Interviewer: The target is an IDEAL domain-containing protein: MKEEGAMRSWAEELELENQLYTSQLNHFERNRAELNLKKLILTEIMVSHRDDSTYNSETFKAHFRLDQIAAKLKHLQSEEQVKMEEELLQKLYYNTLVLDRIKTISR

The starting nanobody, numbered sequentially like the target, is: QVQLVESGGGLVQAGGSLRLSCAASGFTVRYSLIYWYRQAPGKEREWVAAIFAGLGITEYADSVKGRFTISRDNAKNTVYLQMNSLKPEDTAVYYCYVYQSGSYWGQGTQVTVSA

Predicted complex (target, then binder):
């Protein structure tokens, strides 16, 4: 029926939107995880070599751009970022409610 | 491929507690709306609770409000149903369910509540 085809088309649009939202959310999660791990590794090395006379912490930080890693991580943990990710999750939730309902009607 | 596996069912006395688990694979629980249903012998399958895991949004059937709590561990890709103050009327096979470009049900876990 034409109405069933229109609902299938709408469901496909919502699923594509959800793929985009999920891709963005996954990107942010991967980026945070990677930066957290980099920061952890670099910080542990700095602590373990604190008293090593052959070690210069400022040169080490500069080489790995630790300040840039920390700044990016601070941004990815900001209230603005949290709010944007919550907005994406809200859109994902609303689309999922509709998709579930379309499935129920078209059974 | 999408899979749901329930566990944690068993025999318990009225007033007791059980915690059910629904381990998911083939999709990300954090981005999903996941449901618990139950089916008692000779009855139709009925909705019990739902969670949208990413926001922690929960809903409950009136018959279980205040006694059951749905929750999740996104890192373990798992949803839980904590069942407290159990009644003989709660006796059923409990199923988890998700829609992911198709309907997927777990195999179910038996919960039996004795007087």
């Amino acid at each position: 029926m034409k109405e069933e085809g229109a609902m299938r088309s709408w469901a496909e649009e919502l699923e594509l939107e959800n793929q985009l939202y999920t891709s963005q959310l996954n990107h942010f999660e991967r980026n945070r995880a990677e930066l957290n791990l980099k920061k952890l590794i670099l910080t542990e090395i700095m602590v373990s070599h604190r008293d090593d006379s052959t070690y210069n912490s400022e040169t080490f930080k500069a080489h790995f751009r630790l300040d840039q890693i920390a700044a990016k991580l601070k941004h990815l943990q900001s209230e603005e970022q949290v709010k944007m990710e919550e907005e994406l999750l809200q859109k994902l939730y609303y689309n999922t409610l509709v998709l579930d309902r379309i499935k129920t009607i078209s059974r | 491929q999408v899979q749901l596996v329930e566990s944690g069912g068993g025999l318990v006395q009225a007033g007791g507690s059980l915690r059910l688990s629904c381990a998911a694979s083939g999709f990300t629980v954090r981005y999903s709306l996941i449901y618990w249903y139950r089916q008692a012998p000779g009855k139709e399958r009925e909705w019990v609770a739902a969670i949208f895991a990413g926001l922690g949004i929960t809903e409950y059937a009136d018959s279980v409000k205040g006694r059951f709590t749905i929750s999740r561990d996104n890192a373990k890709n798992t949803v839980y149903l904590q069942m407290n103050s159990l009644k003989p009327e709660d006796t059923a096979v409990y199923y988890c369910y998700v829609y992911q470009s198709g309907s997927y049900w777990g195999q179910g876990t038996q919960v039996t509540v004795s007087a």

Designer: All structures and binding changes here are computed, not measured.

Interviewer: My colleague thinks the binder's G54F mutant binds more poorly than the starting design. Is that the prediction?

Designer: Yes, far more poorly. G54, in CDR2, only grazes target L89, and the mutant has no reliable placement on the target. Glycine may allow a backbone shape or a close approach that phenylalanine cannot.

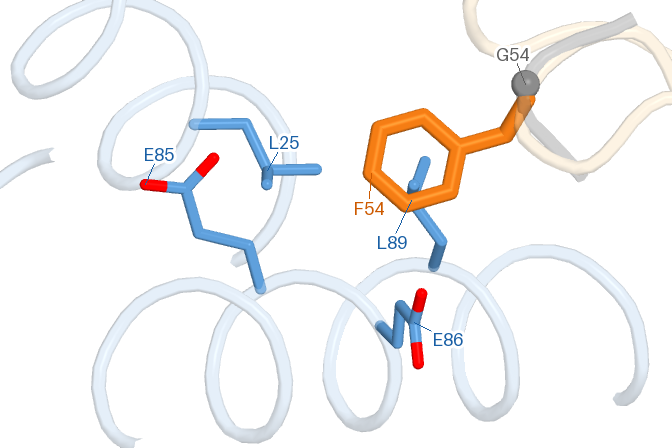
G54F laid onto the parent's pose, with the old side chain gray, the new one orange, and target L25, E85, E86 and L89 blue. These views use one predicted model apiece and draw its polar contacts as dashes; a bond that most other predictions lack is treated as absent in the text.

Interviewer: Does F52H+Y99F make it a weaker binder?

Designer: Yes, much weaker in the model. In the parent, F52 of CDR2 rests against target L89, L92 and Y93, and Y99 of CDR3 against target L99 and K103. The mutant's pose is uncertain. Polar histidine may suit the first, largely hydrophobic patch poorly, but I cannot separate the mutations.

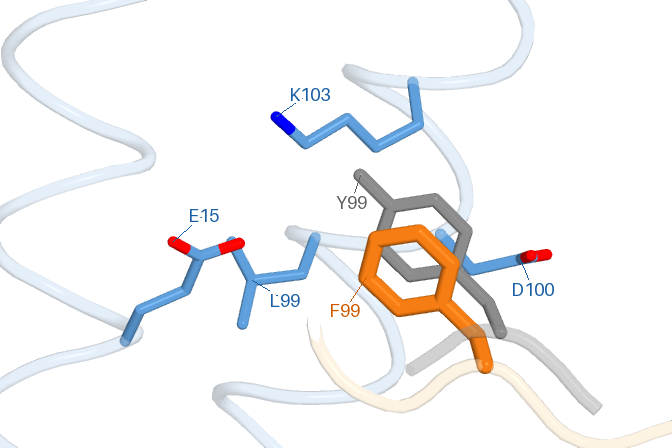
Y99F with target E15, L99, D100 and K103.

Interviewer: Does Y31N+Y99D lose or gain affinity?

Designer: It loses predicted affinity. In CDR1, N31 keeps tyrosine's hydrogen bond to target N26 and its contact with L25 and L92, but stops packing against T22, N26 and L89. Binder D99 trades packing for a salt bridge to target K103, while sitting near the like charge of target D100. Lost packing and repulsion could both contribute.

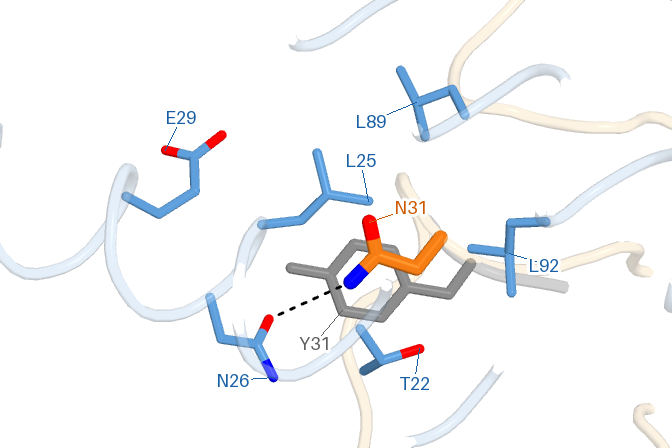
Y31N with target T22, L25, N26, L89 and L92.

Interviewer: Does Y31F+E59I reduce affinity?

Designer: Yes, computed affinity falls sharply, and no dependable pose emerges. Phenylalanine lacks the hydroxyl that presumably links binder Y31 to target N26. E59, in CDR2, only brushes target Y93, so its contacts say little about isoleucine there. Either mutation could be responsible.

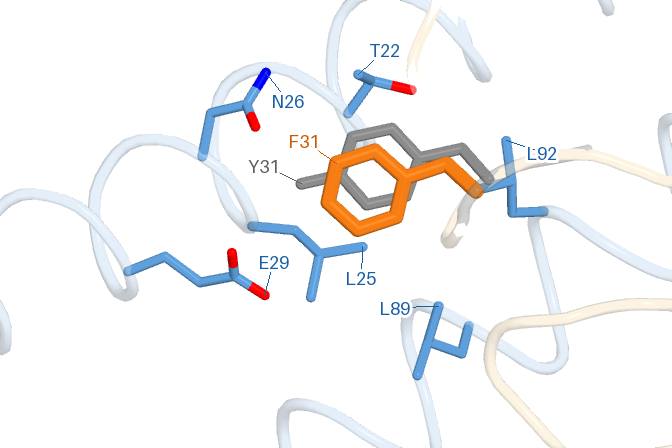
Y31F with target T22, L25, N26, L89 and L92.

Interviewer: Is R30L+Y35H deleterious to binding?

Designer: No, it is predicted to be about neutral, so the parent stays. In CDR1, L30 gives up arginine's salt bridge to target E29, while H35 preserves tyrosine's hydrogen bond to target D100. Binder Y31 loses target T22 and N26, but binder L55 and Y99 gain packing against target Y93 and E15, respectively. These shifts may cancel.

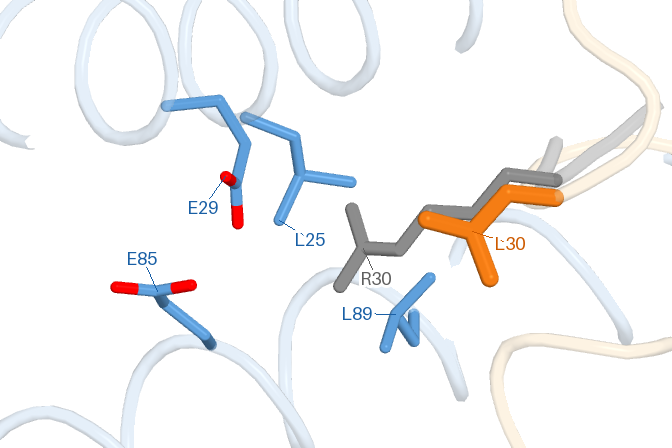
R30L with target L25, E29, E85 and L89.

Interviewer: My colleague expects L55G to bind more poorly than the parent. Do you agree?

Designer: Yes, the predicted loss is large. L55, in CDR2, lies against target L89 and Q90, and with glycine the binder cannot be placed reliably. Removing the side chain probably costs hydrophobic contact with that helix and may loosen the loop.

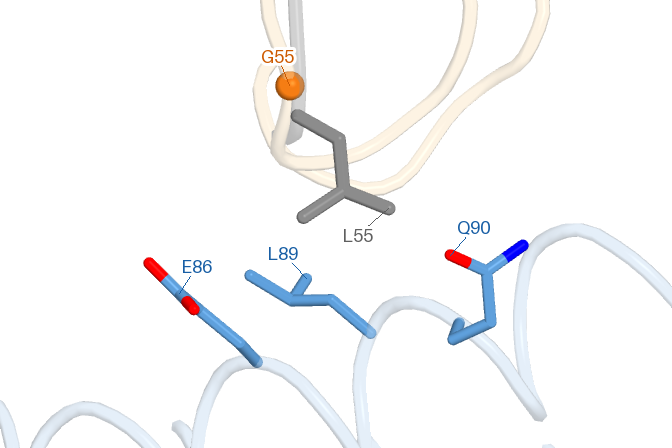
L55G laid onto the parent's pose, with target E86, L89 and Q90.

Interviewer: Does Y31H+S103G weaken binding?

Designer: No, it strengthens predicted binding and becomes the parent. Binder H31 covers less surface than tyrosine, but keeps target L25 and L92 and hydrogen bonds to E29 instead of N26. Binder position 103, in CDR3, only skims target K103 either way. Elsewhere, binder L33 reaches target L97, and binder S101 hydrogen bonds to target E15. A compact polar ring plausibly suits leucines bordered by a glutamate, though neither mutation is isolated here.

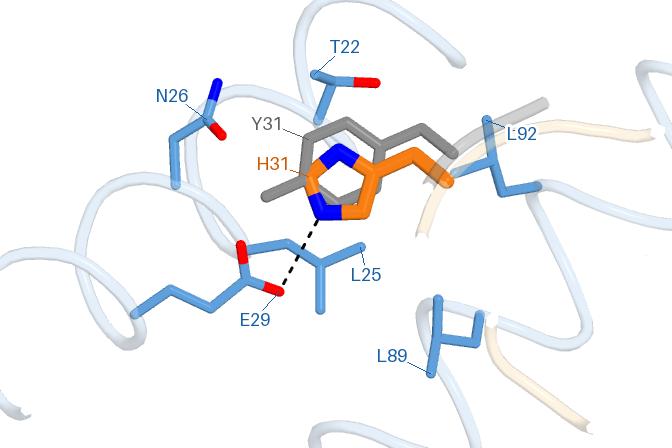
Y31H with target L25, N26, E29 and L92.

Interviewer: Does S101Y lose or gain affinity?

Designer: Neither appreciably, in the model, so it is not kept. Binder Y101 loses serine's hydrogen bond to target E15 and finds no lasting partner. Binder R30 gains a salt bridge to target E85 but nears the positive R32, while binder L33 loses target Y93 and L97. The changes seem to balance.

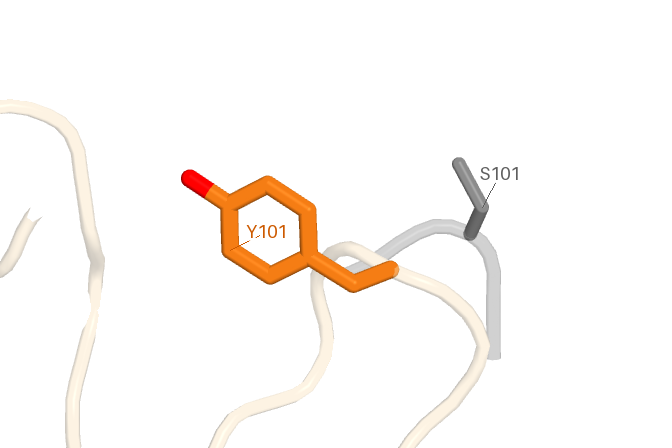
S101Y with the parent laid onto the new pose and no target residue near enough to draw.

Interviewer: Does Y99M+S101Y reduce affinity?

Designer: No, it raises predicted affinity, and both mutations are carried forward. Binder M99 loses tyrosine's hydrogen bond to target E15, but packs against target D100 as well as L99 and K103. Binder Y101 again makes no stable contact. Since S101Y alone is about neutral, Y99M likely supplies the gain, perhaps because flexible methionine fits more closely along the helix.

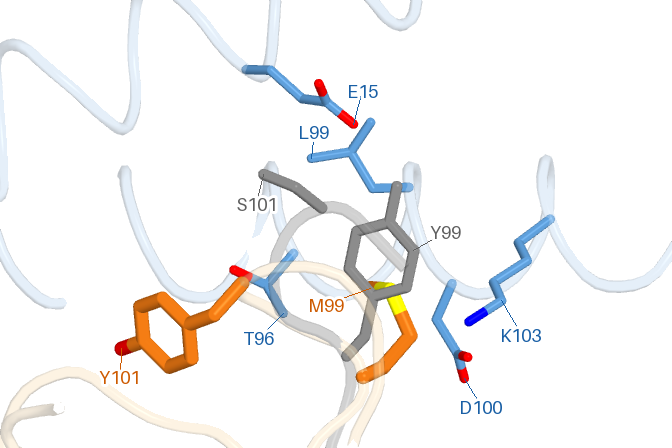
Y99M+S101Y with target E15, T96, L99, D100 and K103.

Interviewer: Is R30L+Y97A deleterious?

Designer: Yes, modelled binding is weaker. Binder R30 forms salt bridges with target E29 and E85, whereas leucine only brushes E29 and L89. In CDR3, A97 loses tyrosine's hydrogen bond to target K103. R30L is tolerated alongside Y35H, but that earlier parent lacks the E85 bridge, so either loss could matter here.

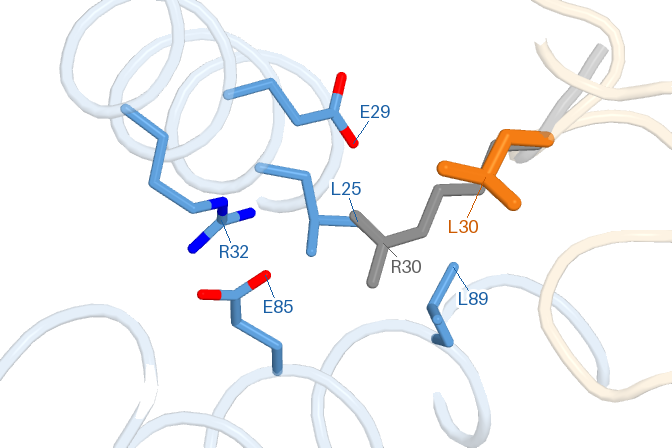
R30L with target E29, R32, E85 and L89.

Interviewer: My colleague suspects H31M+L33I binds more poorly than the parent. Is that so?

Designer: Yes, that is the prediction. Binder M31 still lies against target T22, L25 and L92 and adds N26, but loses histidine's packing and hydrogen bond with E29. Binder I33 meets target Y93 and T96, as leucine does. The missing bond is a plausible cause, although binder F52 also loses target L92, and branched isoleucine could contribute.

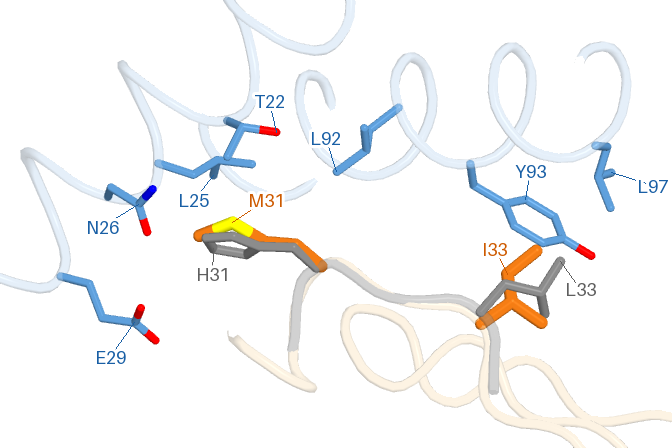
H31M+L33I with target T22, L25, E29, L92 and Y93.

Interviewer: Does L33N+G54M make it a weaker binder?

Designer: Yes, far weaker by prediction, with no trustworthy pose. Asparagine puts a polar amide where binder L33 meets target Y93 and T96, and methionine adds bulk near target L89. This echoes G54F, although the blame may be shared.

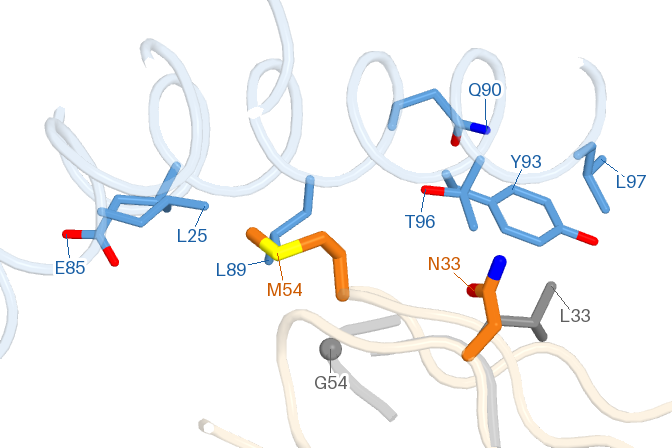
L33N+G54M laid onto the parent's pose, with target L89, Y93, T96 and L97.

Interviewer: Does F52K+L55Y lose or gain affinity?

Designer: It loses a great deal of computed affinity, and its binding geometry is unresolved. Binder F52 and L55 together cover target E86, L89, Q90, L92 and Y93. Lysine may bury a charge among the leucines, and tyrosine may be too large for the space L55 fills.

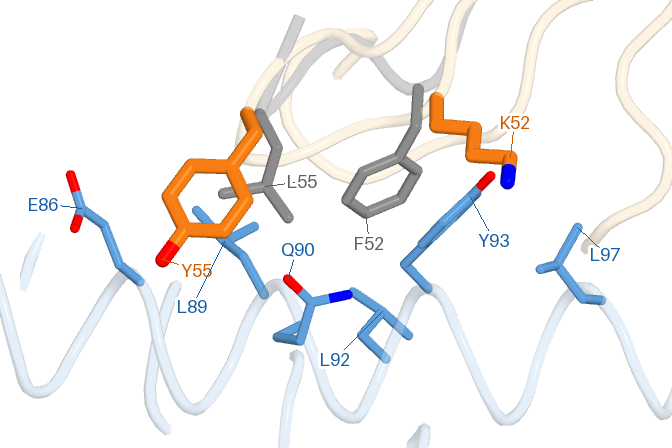
F52K+L55Y laid onto the parent's pose, with target E86, L89, Q90, L92 and Y93.

Interviewer: Does G103S reduce affinity?

Designer: No, it raises predicted affinity, making this the parent. The binder's restored serine grazes target R107, where glycine grazes K103. Binder L33 exchanges target Y93 for L97, and binder M99 loses target L99. These contacts do not explain the gain, but the reversal suggests that Y31H drives the earlier improvement from Y31H+S103G.

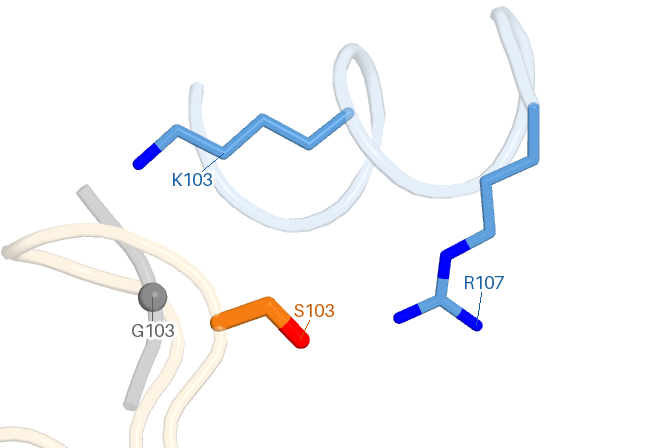
G103S with target K103 and R107.

Interviewer: Is L55F+M99V deleterious?

Designer: Yes, it is predicted to be. Binder F55 keeps target L89 and Q90 but loses E86. Binder V99 packs against target L99, D100 and K103, yet lacks the backbone hydrogen bond to K103 seen with methionine. CDR1 also rearranges, gaining hydrogen bonds to target T22 and N26 while losing the E85 salt bridge and L92 contact. The new shapes may shift the whole binder.

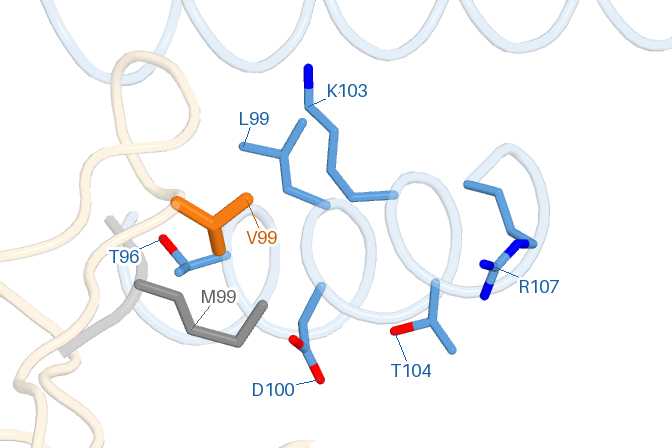
M99V with target T96, L99, D100 and K103.

Interviewer: My colleague thinks F52I+G54W binds more poorly than the parent. Does it?

Designer: Yes, expected binding is far poorer, and the model settles on no clear pose. Isoleucine removes the binder's aromatic ring from target L89, L92 and Y93, while tryptophan may crowd the loop beside L89. Their separate costs are unknown.

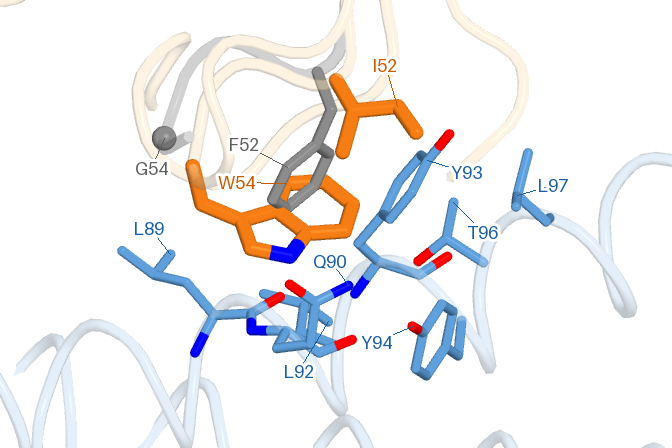
F52I+G54W laid onto the parent's pose, with target L89, Q90, L92 and Y93.

Interviewer: Does L33G+F52L weaken binding?

Designer: Yes, greatly in the prediction, again leaving the pose uncertain. Glycine removes the binder side chain that meets target T96 and L97, and leucine replaces the flat ring against target L89, L92 and Y93. Together they probably leave too little packing along this helix.

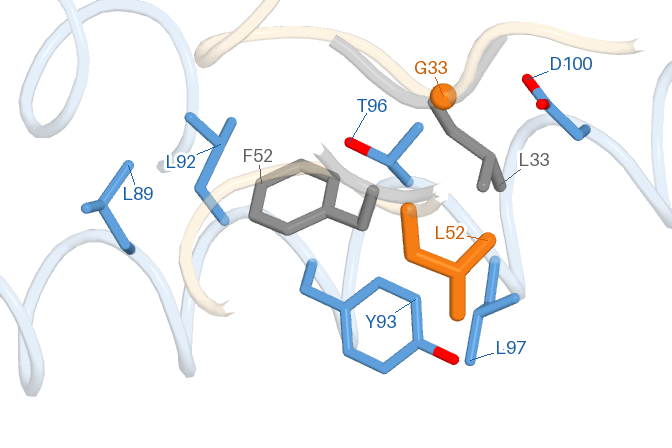
L33G+F52L laid onto the parent's pose, with target L89, L92, Y93, T96 and L97.

Interviewer: Which design comes out best overall?

Designer: The one carrying Y31H+Y99M+S101Y, with serine restored at 103. Its predicted binding is far better than the starting design's, and its interface is modelled with confidence.

Its sequence is: QVQLVESGGGLVQAGGSLRLSCAASGFTVRHSLIYWYRQAPGKEREWVAAIFAGLGITEYADSVKGRFTISRDNAKNTVYLQMNSLKPEDTAVYYCYVMQYGSYWGQGTQVTVSA

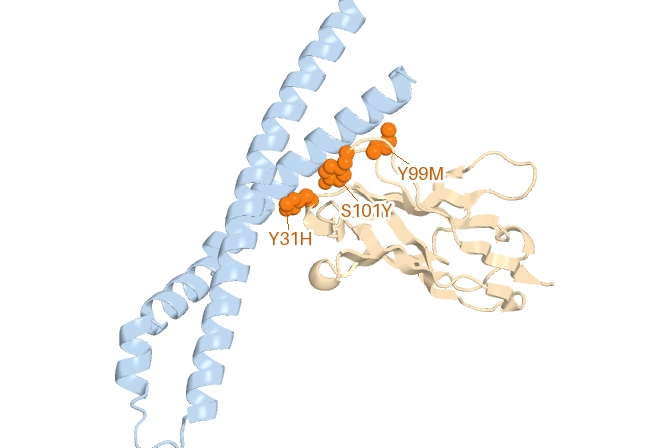
The final complex, with the target pale blue, the binder pale orange, and side chains that differ from the start as orange spheres.

Interviewer: What does this target want from a binder?

Designer: The predictions favor hydrophobic cover along the target's helical face from L89 to L97, supplied by the binder's aromatic F52, leucines at 33 and 55, and I57, with glycine at 54. Single mutations support G54 and L55, whereas F52 and L33 are changed only in pairs and I57 is untested.

Around that core, they favor a compact, hydrogen-bonding histidine at binder 31, between target L25, E29 and L92, and flexible methionine at binder 99, against target D100 and K103. Binder R30 pairs with target E29 and E85, and binder 35 hydrogen bonds to target D100 as either tyrosine or histidine. Serine is preferred to glycine at binder 103, for unclear reasons.

They disfavor bulk at binder 54 and removal of the side chain at 55. Less certainly, because the mutations come paired, they also argue against replacing binder F52, making 33 tiny or polar, and placing an acid at 99 beside target D100.